# Mutating a minibinder against a minor capsid protein

The target was the minor capsid protein: MIDKRMLTDSVTIKKPVGEDDWGKEAYSEPLLLSPCKFDRSFSHSGSGNHRSESNSSTVIVYHKYCPVKLDKSFVGGVVEEDGVSYVVKNIIPQYHPLTSRLLAYEIEVI

The starting binder was: QDEIFKLQKELYKVSKKGYGVRAFLEFLFNVEIAVEQKIPISKADKLLKKLKKKYKDKKKNEKLSKIAKKLIKLIQEKENQ

Structure prediction before any mutation:
Amino acid sequence: MIDKRMLTDSVTIKKPVGEDDWGKEAYSEPLLLSPCKFDRSFSHSGSGNHRSESNSSTVIVYHKYCPVKLDKSFVGGVVEEDGVSYVVKNIIPQYHPLTSRLLAYEIEVI
Amino acid sequence: QDEIFKLQKELYKVSKKGYGVRAFLEFLFNVEIAVEQKIPISKADKLLKKLKKKYKDKKKNEKLSKIAKKLIKLIQEKENQ
């Protein structure tokens, strides 16, 4: 059982809901994701730099402590932390292998 | 309990170096499953073997499995108090 102190972060997420009158992407109301863990994945500049295609990071939402429902409709949406915005690339649910109970989401952002 | 938190931080650090946060979550979920289902340590080893087959660095896999088993033991002991 993850210790809640591992979940030090707080972000909002909003999903694309079509376009406004000027053809710009419109978004849903922000949904608070708190507590969570914002894990910035960055290859160091040494021998491991084959990650040049993506500098994606991951937001971990542990369902027990933040019981929100997410799905693929959030892809192309926006995650925001401290005024910095990231584009949602993928939403990956993690299920209990015996009971199929939702354990967590991995939200890939760029 | 500070010891459980310390071990979870160590599991995170070891997993993130080379494997990534996905490995941390997979080892942690096996700890949770073992605790919730009251699985004895010997059967927890069987669950962890599947992860050691997926992840190929034998030394890191042994370290991650050792941390995971310590977590299972400590959490089960705490729940029996």
């Amino acid at each position: 059982m993850i210790d809640k102190r591992m979940l030090t972060d707080s972000v909002t997420i909003k999903k694309p809901v079509g376009e406004d009158d000027w053809g710009k992407e419109a978004y849903s109301e922000p949904l608070l994701l708190s507590p969570c863990k914002f894990d910035r994945s960055f290859s160091h500049s040494g021998s491991g730099n084959h990650r040049s295609e993506s500098n994606s990071s991951t937001v971990i939402v542990y369902h027990k402590y933040c019981p929100v429902k997410l799905d693929k409709s959030f892809v192309g949406g926006v995650v925001e932390e401290d005024g910095v915005s990231y584009v949602v690339k993928n939403i990956i649910p993690q299920y209990h292998p015996l009971t199929s109970r939702l354990l967590a989401y991995e939200i890939e952002v760029i | 309990q500070d010891e459980i938190f310390k071990l979870q931080k160590e599991l995170y650090k070891v997993s993130k170096k080379g494997y990534g946060v996905r490995a941390f979550l997979e080892f942690l979920f096996n700890v949770e499953i073992a605790v919730e289902q009251k699985i004895p340590i010997s059967k927890a080893d069987k669950l962890l073997k599947k992860l050691k087959k997926k992840y190929k660095d034998k030394k890191k896999n042994e370290k991650l499995s050792k941390i995971a088993k310590k977590l299972i033991k400590l959490i089960q002991e705490k729940e029996n108090q």

All structures and outcomes here were computed, so experiments might show something different.

## 1. E to K at position 32

With E to K at position 32, the predicted verdict was severely impaired binding. In the binder's second helix, E32 had touched target M1 and hydrogen-bonded to target Y62. The mutant could not be placed reliably; perhaps a positive charge was unwelcome near target R101. The starting binder remained the template.

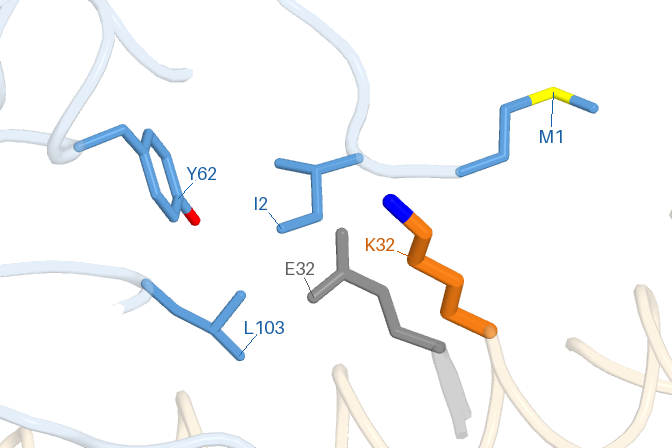
E to K at position 32, with the old side chain gray, the new one orange, and target M1, Y62 and L103 blue. The close-ups each come from a single predicted structure, whose polar contacts are dashed; the text counts only contacts that most of the models share.

## 2. Positions 25, 32 and 33

When L to V at position 25, E to Y at position 32 and I to A at position 33 were applied, predicted binding rose. V25 kept target I60 and traded E106 for Q94. Y32 hydrogen-bonded to the target's M1 backbone instead of Y62, and A33 added target L98 to H96 and P97.

Smaller side chains may have let the helix settle closer, since binder R22, N30 and L47 also gained contacts. All three mutations entered the template, their separate contributions unknown.

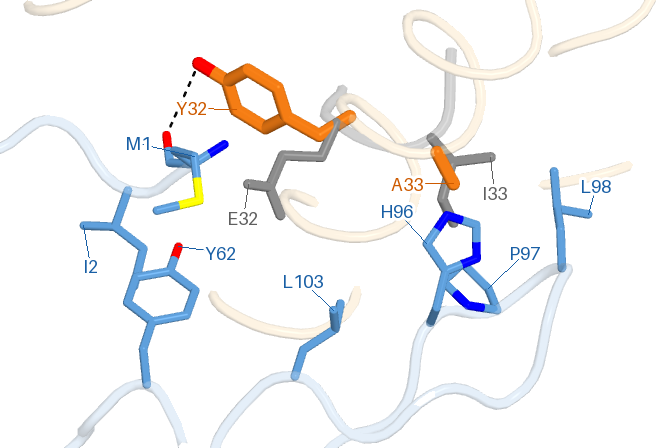
I to A at position 33 and E to Y at position 32, near target M1, Y62 and H96 to L98.

## 3. Positions 19 and 30

The complex bearing Y to F at position 19 and N to V at position 30 was predicted to be tighter. Neither ring at 19 touched the target steadily. V30 lay against target P97 as asparagine had, possibly a better match for that nonpolar ring. Binder Y32 exchanged its hydrogen bond to target M1 for one to R101 and gained H96 and L103. Both mutations were kept.

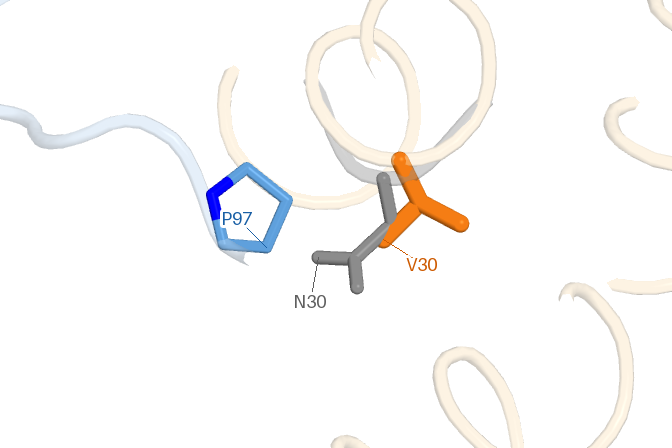
N to V at position 30, beside target P97.

## 4. Positions 25, 26 and 47

The design with V to P at position 25, E to T at position 26 and L to I at position 47 seemed, in the model, to bind far less strongly. No dependable complex emerged. Proline probably disrupted the second helix where V25 had met target I60 and Q94, though it was not tested alone.

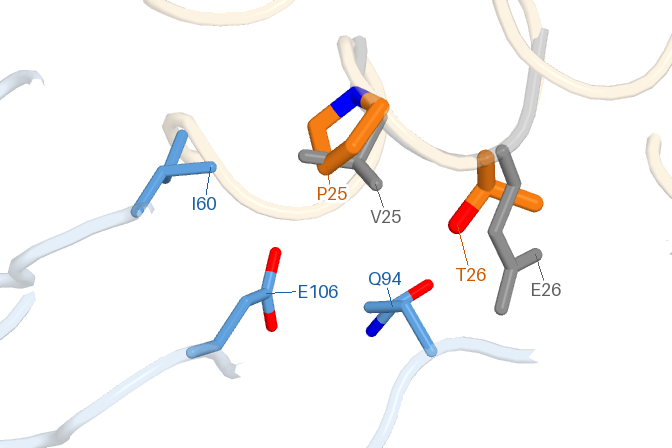
V to P at position 25 and E to T at position 26, near target I60, Q94 and E106.

## 5. K to M at position 9

Given K to M at position 9, the binder was expected to hold about as strongly. Methionine rested against target M6, which lysine had only grazed, but this extra first-helix contact brought no clear benefit. K9 stayed.

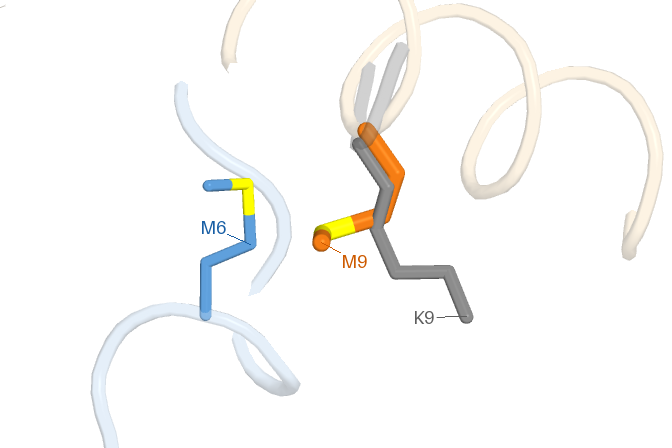
K to M at position 9, beside target M6.

## 6. A to I at position 33

For A to I at position 33, the computed verdict was a large loss. A33 had nestled against target H96, P97 and L98, and the mutant had no trustworthy placement. The starting binder had accommodated isoleucine, so the room available here may depend on neighbouring residues.

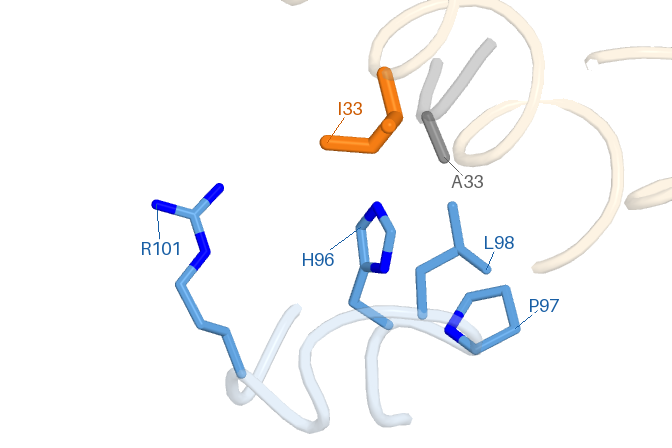
A to I at position 33, facing target H96, P97 and L98.

## 7. Positions 32 and 36

With Y to E at position 32 and E to V at position 36, predicted binding fell sharply, and the arrangement became uncertain. Binder Y32 and E36 had both engaged target H96 and R101, with E36 forming a salt bridge to the arginine. Removing the ring and that acid together plausibly undid this patch.

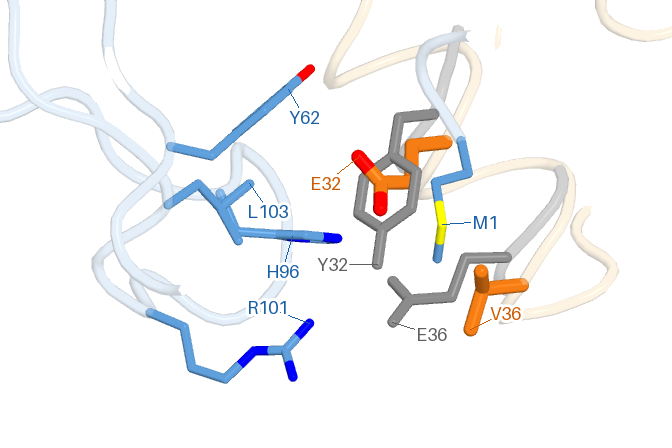
Y to E at position 32 and E to V at position 36, near target M1, H96 and R101.

## 8. Positions 16, 30 and 37

The complex with K to R at position 16, V to M at position 30 and Q to N at position 37 was modelled as about equally tight. R16 preserved the salt bridge to target D39, while M30 and N37 still met target P97 and L98, respectively. Binder Y32 and A33 shed some contacts, and the template stood.

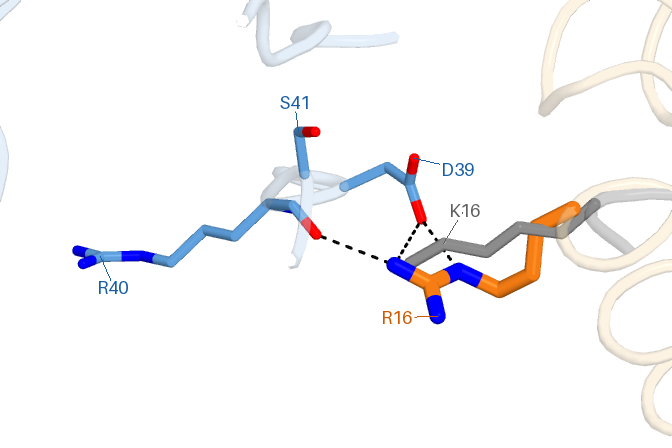
K to R at position 16, beside target D39 and R40.

## 9. V to A at position 25

The V to A mutant at position 25 appeared to bind much more weakly in the prediction. Alanine lost target I60 and scarcely reached Q94, while binder Y12, K16 and R22 also lost contacts. Valine's branched side chain apparently helped seat the wider interface.

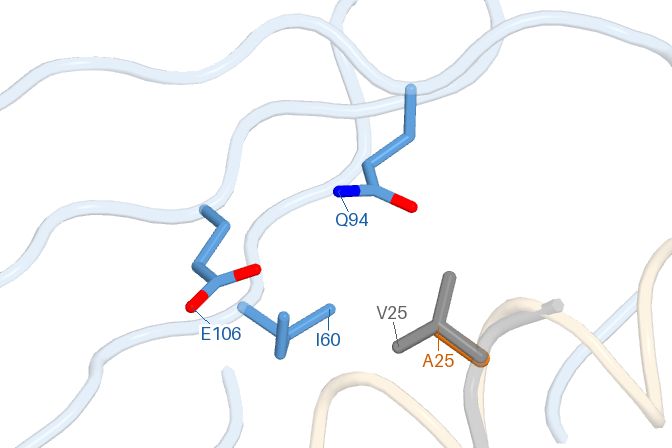
V to A at position 25, facing target I60, Q94 and E106.

## 10. Positions 12, 28 and 29

After Y to K at position 12, L to I at position 28 and F to L at position 29, the binder was expected to hold far less strongly. Its position was unresolved. Y12 had covered target M6, K37 and D39, L28 had met target I2, and F29 had lain against target Y62, Q94, L103 and A104. Losing both rings may have cost too much packing.

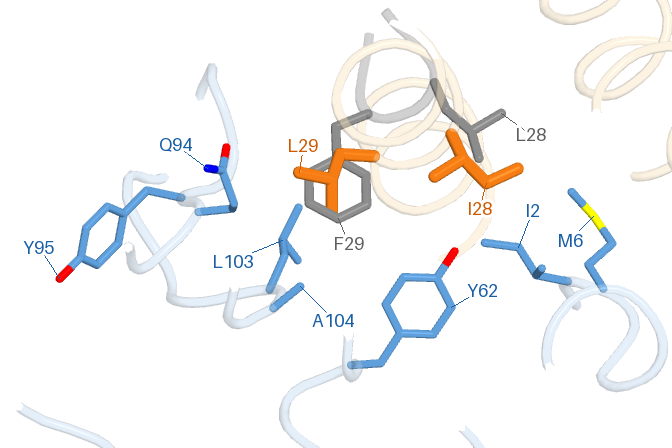
F to L at position 29 and L to I at position 28, near target I2, Y62 and L103.

## 11. Positions 8, 33 and 47

For Q to M at position 8, A to E at position 33 and L to R at position 47, the predicted verdict was heavy impairment, with no credible complex. Methionine could not replace Q8's hydrogen bond to the target's D3 backbone, and the other mutations put charges where the binder had met nonpolar target L98. Any of these could have hurt.

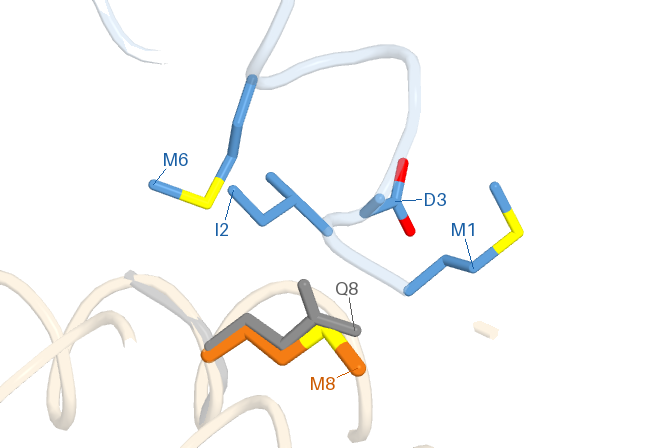
Q to M at position 8, overlaid on the template's pose, near target M1, I2 and D3.

## 12. F to W at position 29

When F to W at position 29 was applied, computed binding dropped steeply. Tryptophan added contacts with target I2 and P97 and a hydrogen bond to Q94, but binder R22 lost target I92 and binder V25 lost target Q94. The larger ring may have gained its contacts at its neighbours' expense.

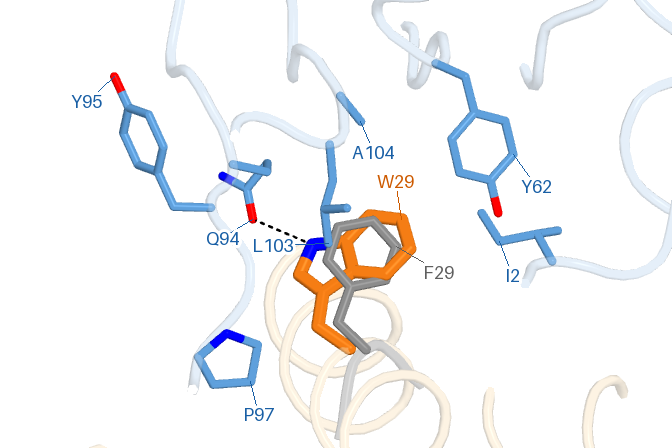
F to W at position 29, among target I2, Y62, Q94 and P97.

## 13. Q to M at position 37

The complex carrying Q to M at position 37 was predicted to be about as tight as the template's. Methionine reached target H96 and T99 as well as L98, while binder A33 lost target L98, perhaps an even trade. Q37 stayed.

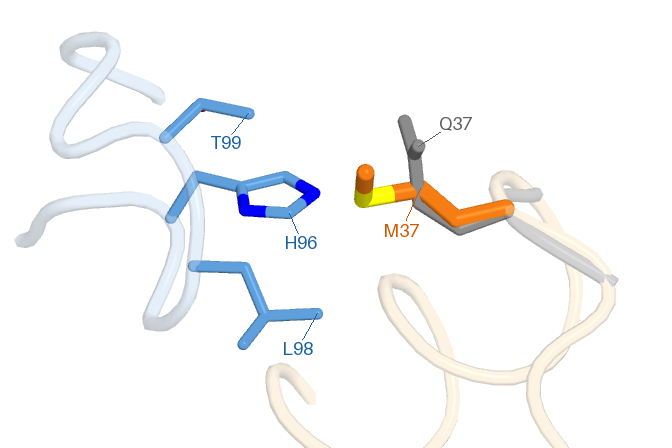
Q to M at position 37, beside target H96, L98 and T99.

## 14. Q to S at position 1

The design with Q to S at position 1 seemed to bind more strongly in the model. Glutamine had made no steady contact, whereas S1 hydrogen-bonded to target R5 through its own backbone. The smaller residue may have helped the binder's tip approach. This became the template.

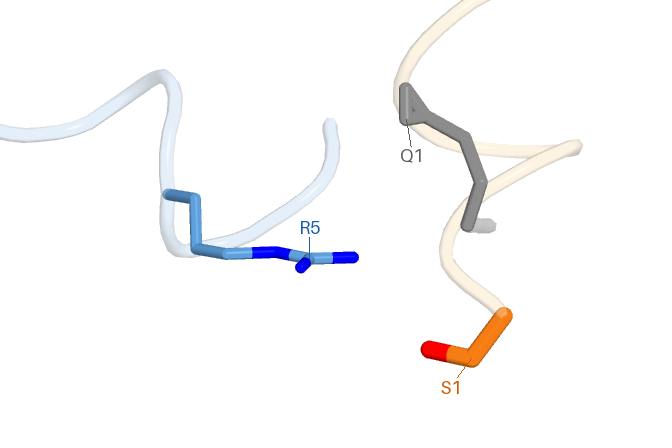
Q to S at position 1, beside target R5, with the old binder overlaid on the new pose.

## 15. Positions 16, 25 and 32

With K to D at position 16, V to Y at position 25 and Y to V at position 32, the binder was expected to hold far more weakly. D16 lost target D39 and R40, plausibly repelled by D39's like charge. Y25 kept only target I60, and V32 only target M1, so the blame may be shared.

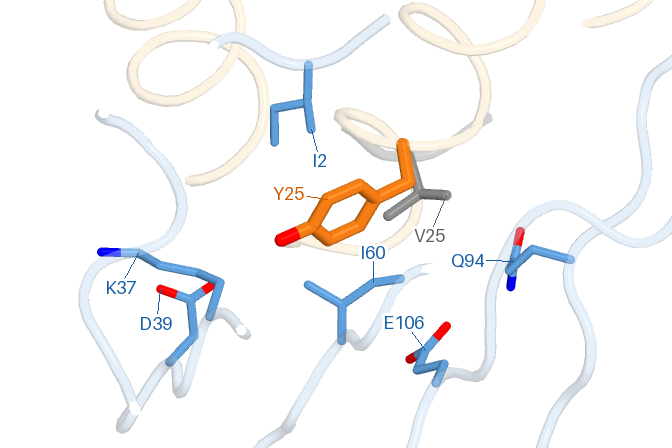
V to Y at position 25, near target I60, Q94 and E106.

## 16. Positions 22 and 26

For R to K at position 22 and E to T at position 26, the computed verdict was much weaker binding. K22 kept a salt bridge to target E108 but lost E106 and I92. Binder E26 had merely brushed target Q94, so losing arginine's broad, charged tip was the likelier cause, though unproven.

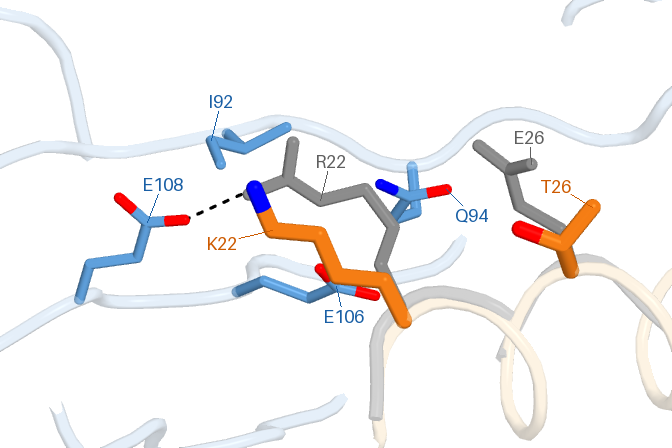
R to K at position 22 and E to T at position 26, near target I92, Q94, E106 and E108.

## 17. Positions 25, 29 and 33

When V to L at position 25, F to N at position 29 and A to I at position 33 were applied, predicted binding plunged. L25 touched more of the target, N29 retained only target L103, and I33 kept alanine's partners. Binder R22, Y32 and I39 lost contacts, suggesting that the combination shifted the second helix.

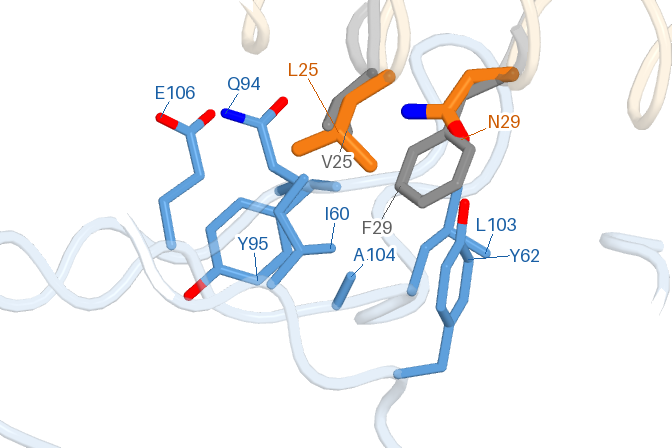
F to N at position 29 and V to L at position 25, near target I60, Y62 and L103.

## 18. Positions 22, 25 and 32

The complex bearing R to K at position 22, V to L at position 25 and Y to E at position 32 was modelled as looser. K22 formed neither of arginine's salt bridges, and L25 traded target Q94 for E106. E32 regained the hydrogen bond to target Y62, apparently too little to offset these changes and the loss of target H96, R101 and L103.

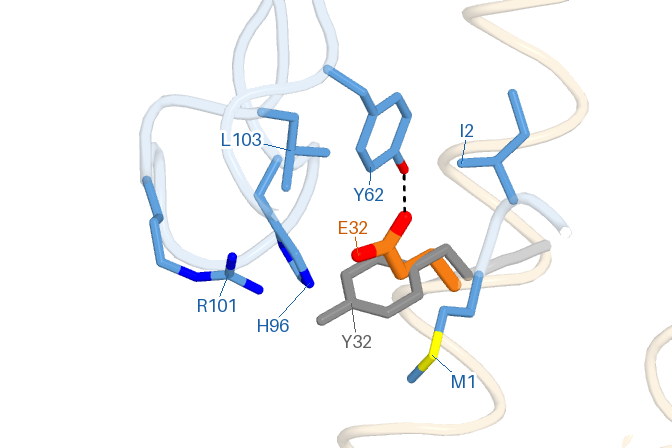
Y to E at position 32, among target Y62, H96, R101 and L103.

## 19. Positions 16, 29 and 36

The design with K to R at position 16, F to N at position 29 and E to D at position 36 appeared, by prediction, to bind more strongly. R16 and D36 preserved the salt bridges to target D39 and R101, respectively. N29 touched target L103 and, unlike in design 17, hydrogen-bonded to Y62, perhaps helped by the smaller binder residues V25 and A33. Binder Q8 and K9 regained target M6. All three mutations were kept, with none separately credited.

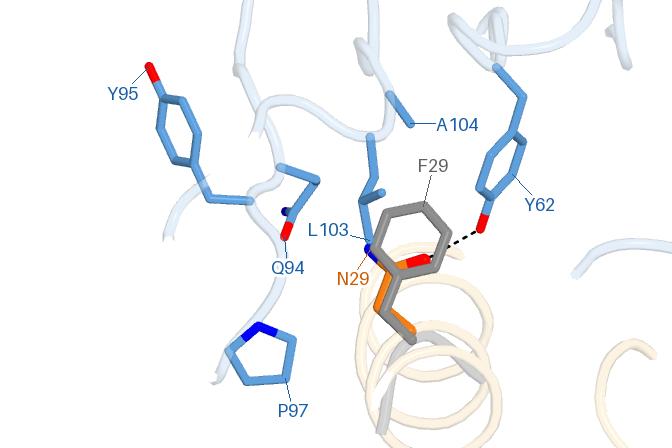
F to N at position 29, near target Y62, Q94 and L103.

## What this target wanted

Design 19 was the best overall, with predicted binding far stronger than the starting binder's: SDEIFKLQKELYKVSRKGFGVRAFVEFLNVVYAAVDQKIPISKADKLLKKLKKKYKDKKKNEKLSKIAKKLIKLIQEKENQ

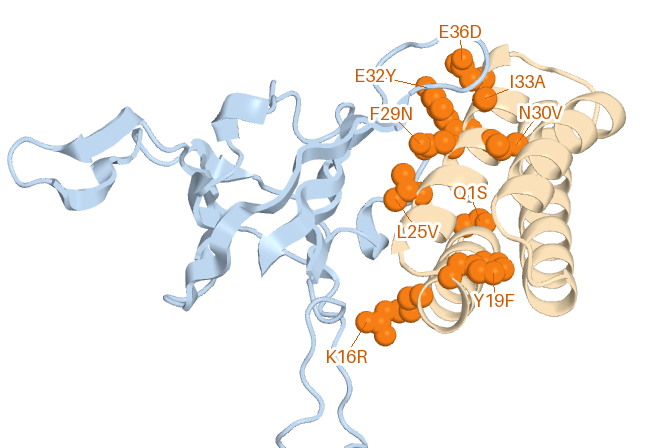
The final complex, with the target pale blue, the binder pale orange and side chains changed from the start as orange spheres.

The predictions favored complementary charges on the binder: lysine or arginine at 16 for target D39, arginine at 22 for target E106 and E108, and an acid at 36 for target R101. They also favored serine at 1, ahead of a first helix whose D2, F5, Q8 and Y12 engaged the target's N-terminal residues.

On the second helix, the preferred set was valine at 25 against target I60, tyrosine at 32 among target M1, H96 and R101, and alanine at 33 against the target's H96 to L98 loop. Position 29 took phenylalanine or, in suitable company, a hydrogen-bonding asparagine.

Single mutations argued against alanine at 25, tryptophan at 29, lysine at 32 and isoleucine at 33. Combined mutations also cast doubt on proline at 25 and an acid at 16. Throughout, the predictions seemed to reward side chains that fitted with their neighbours more than those that simply added contacts.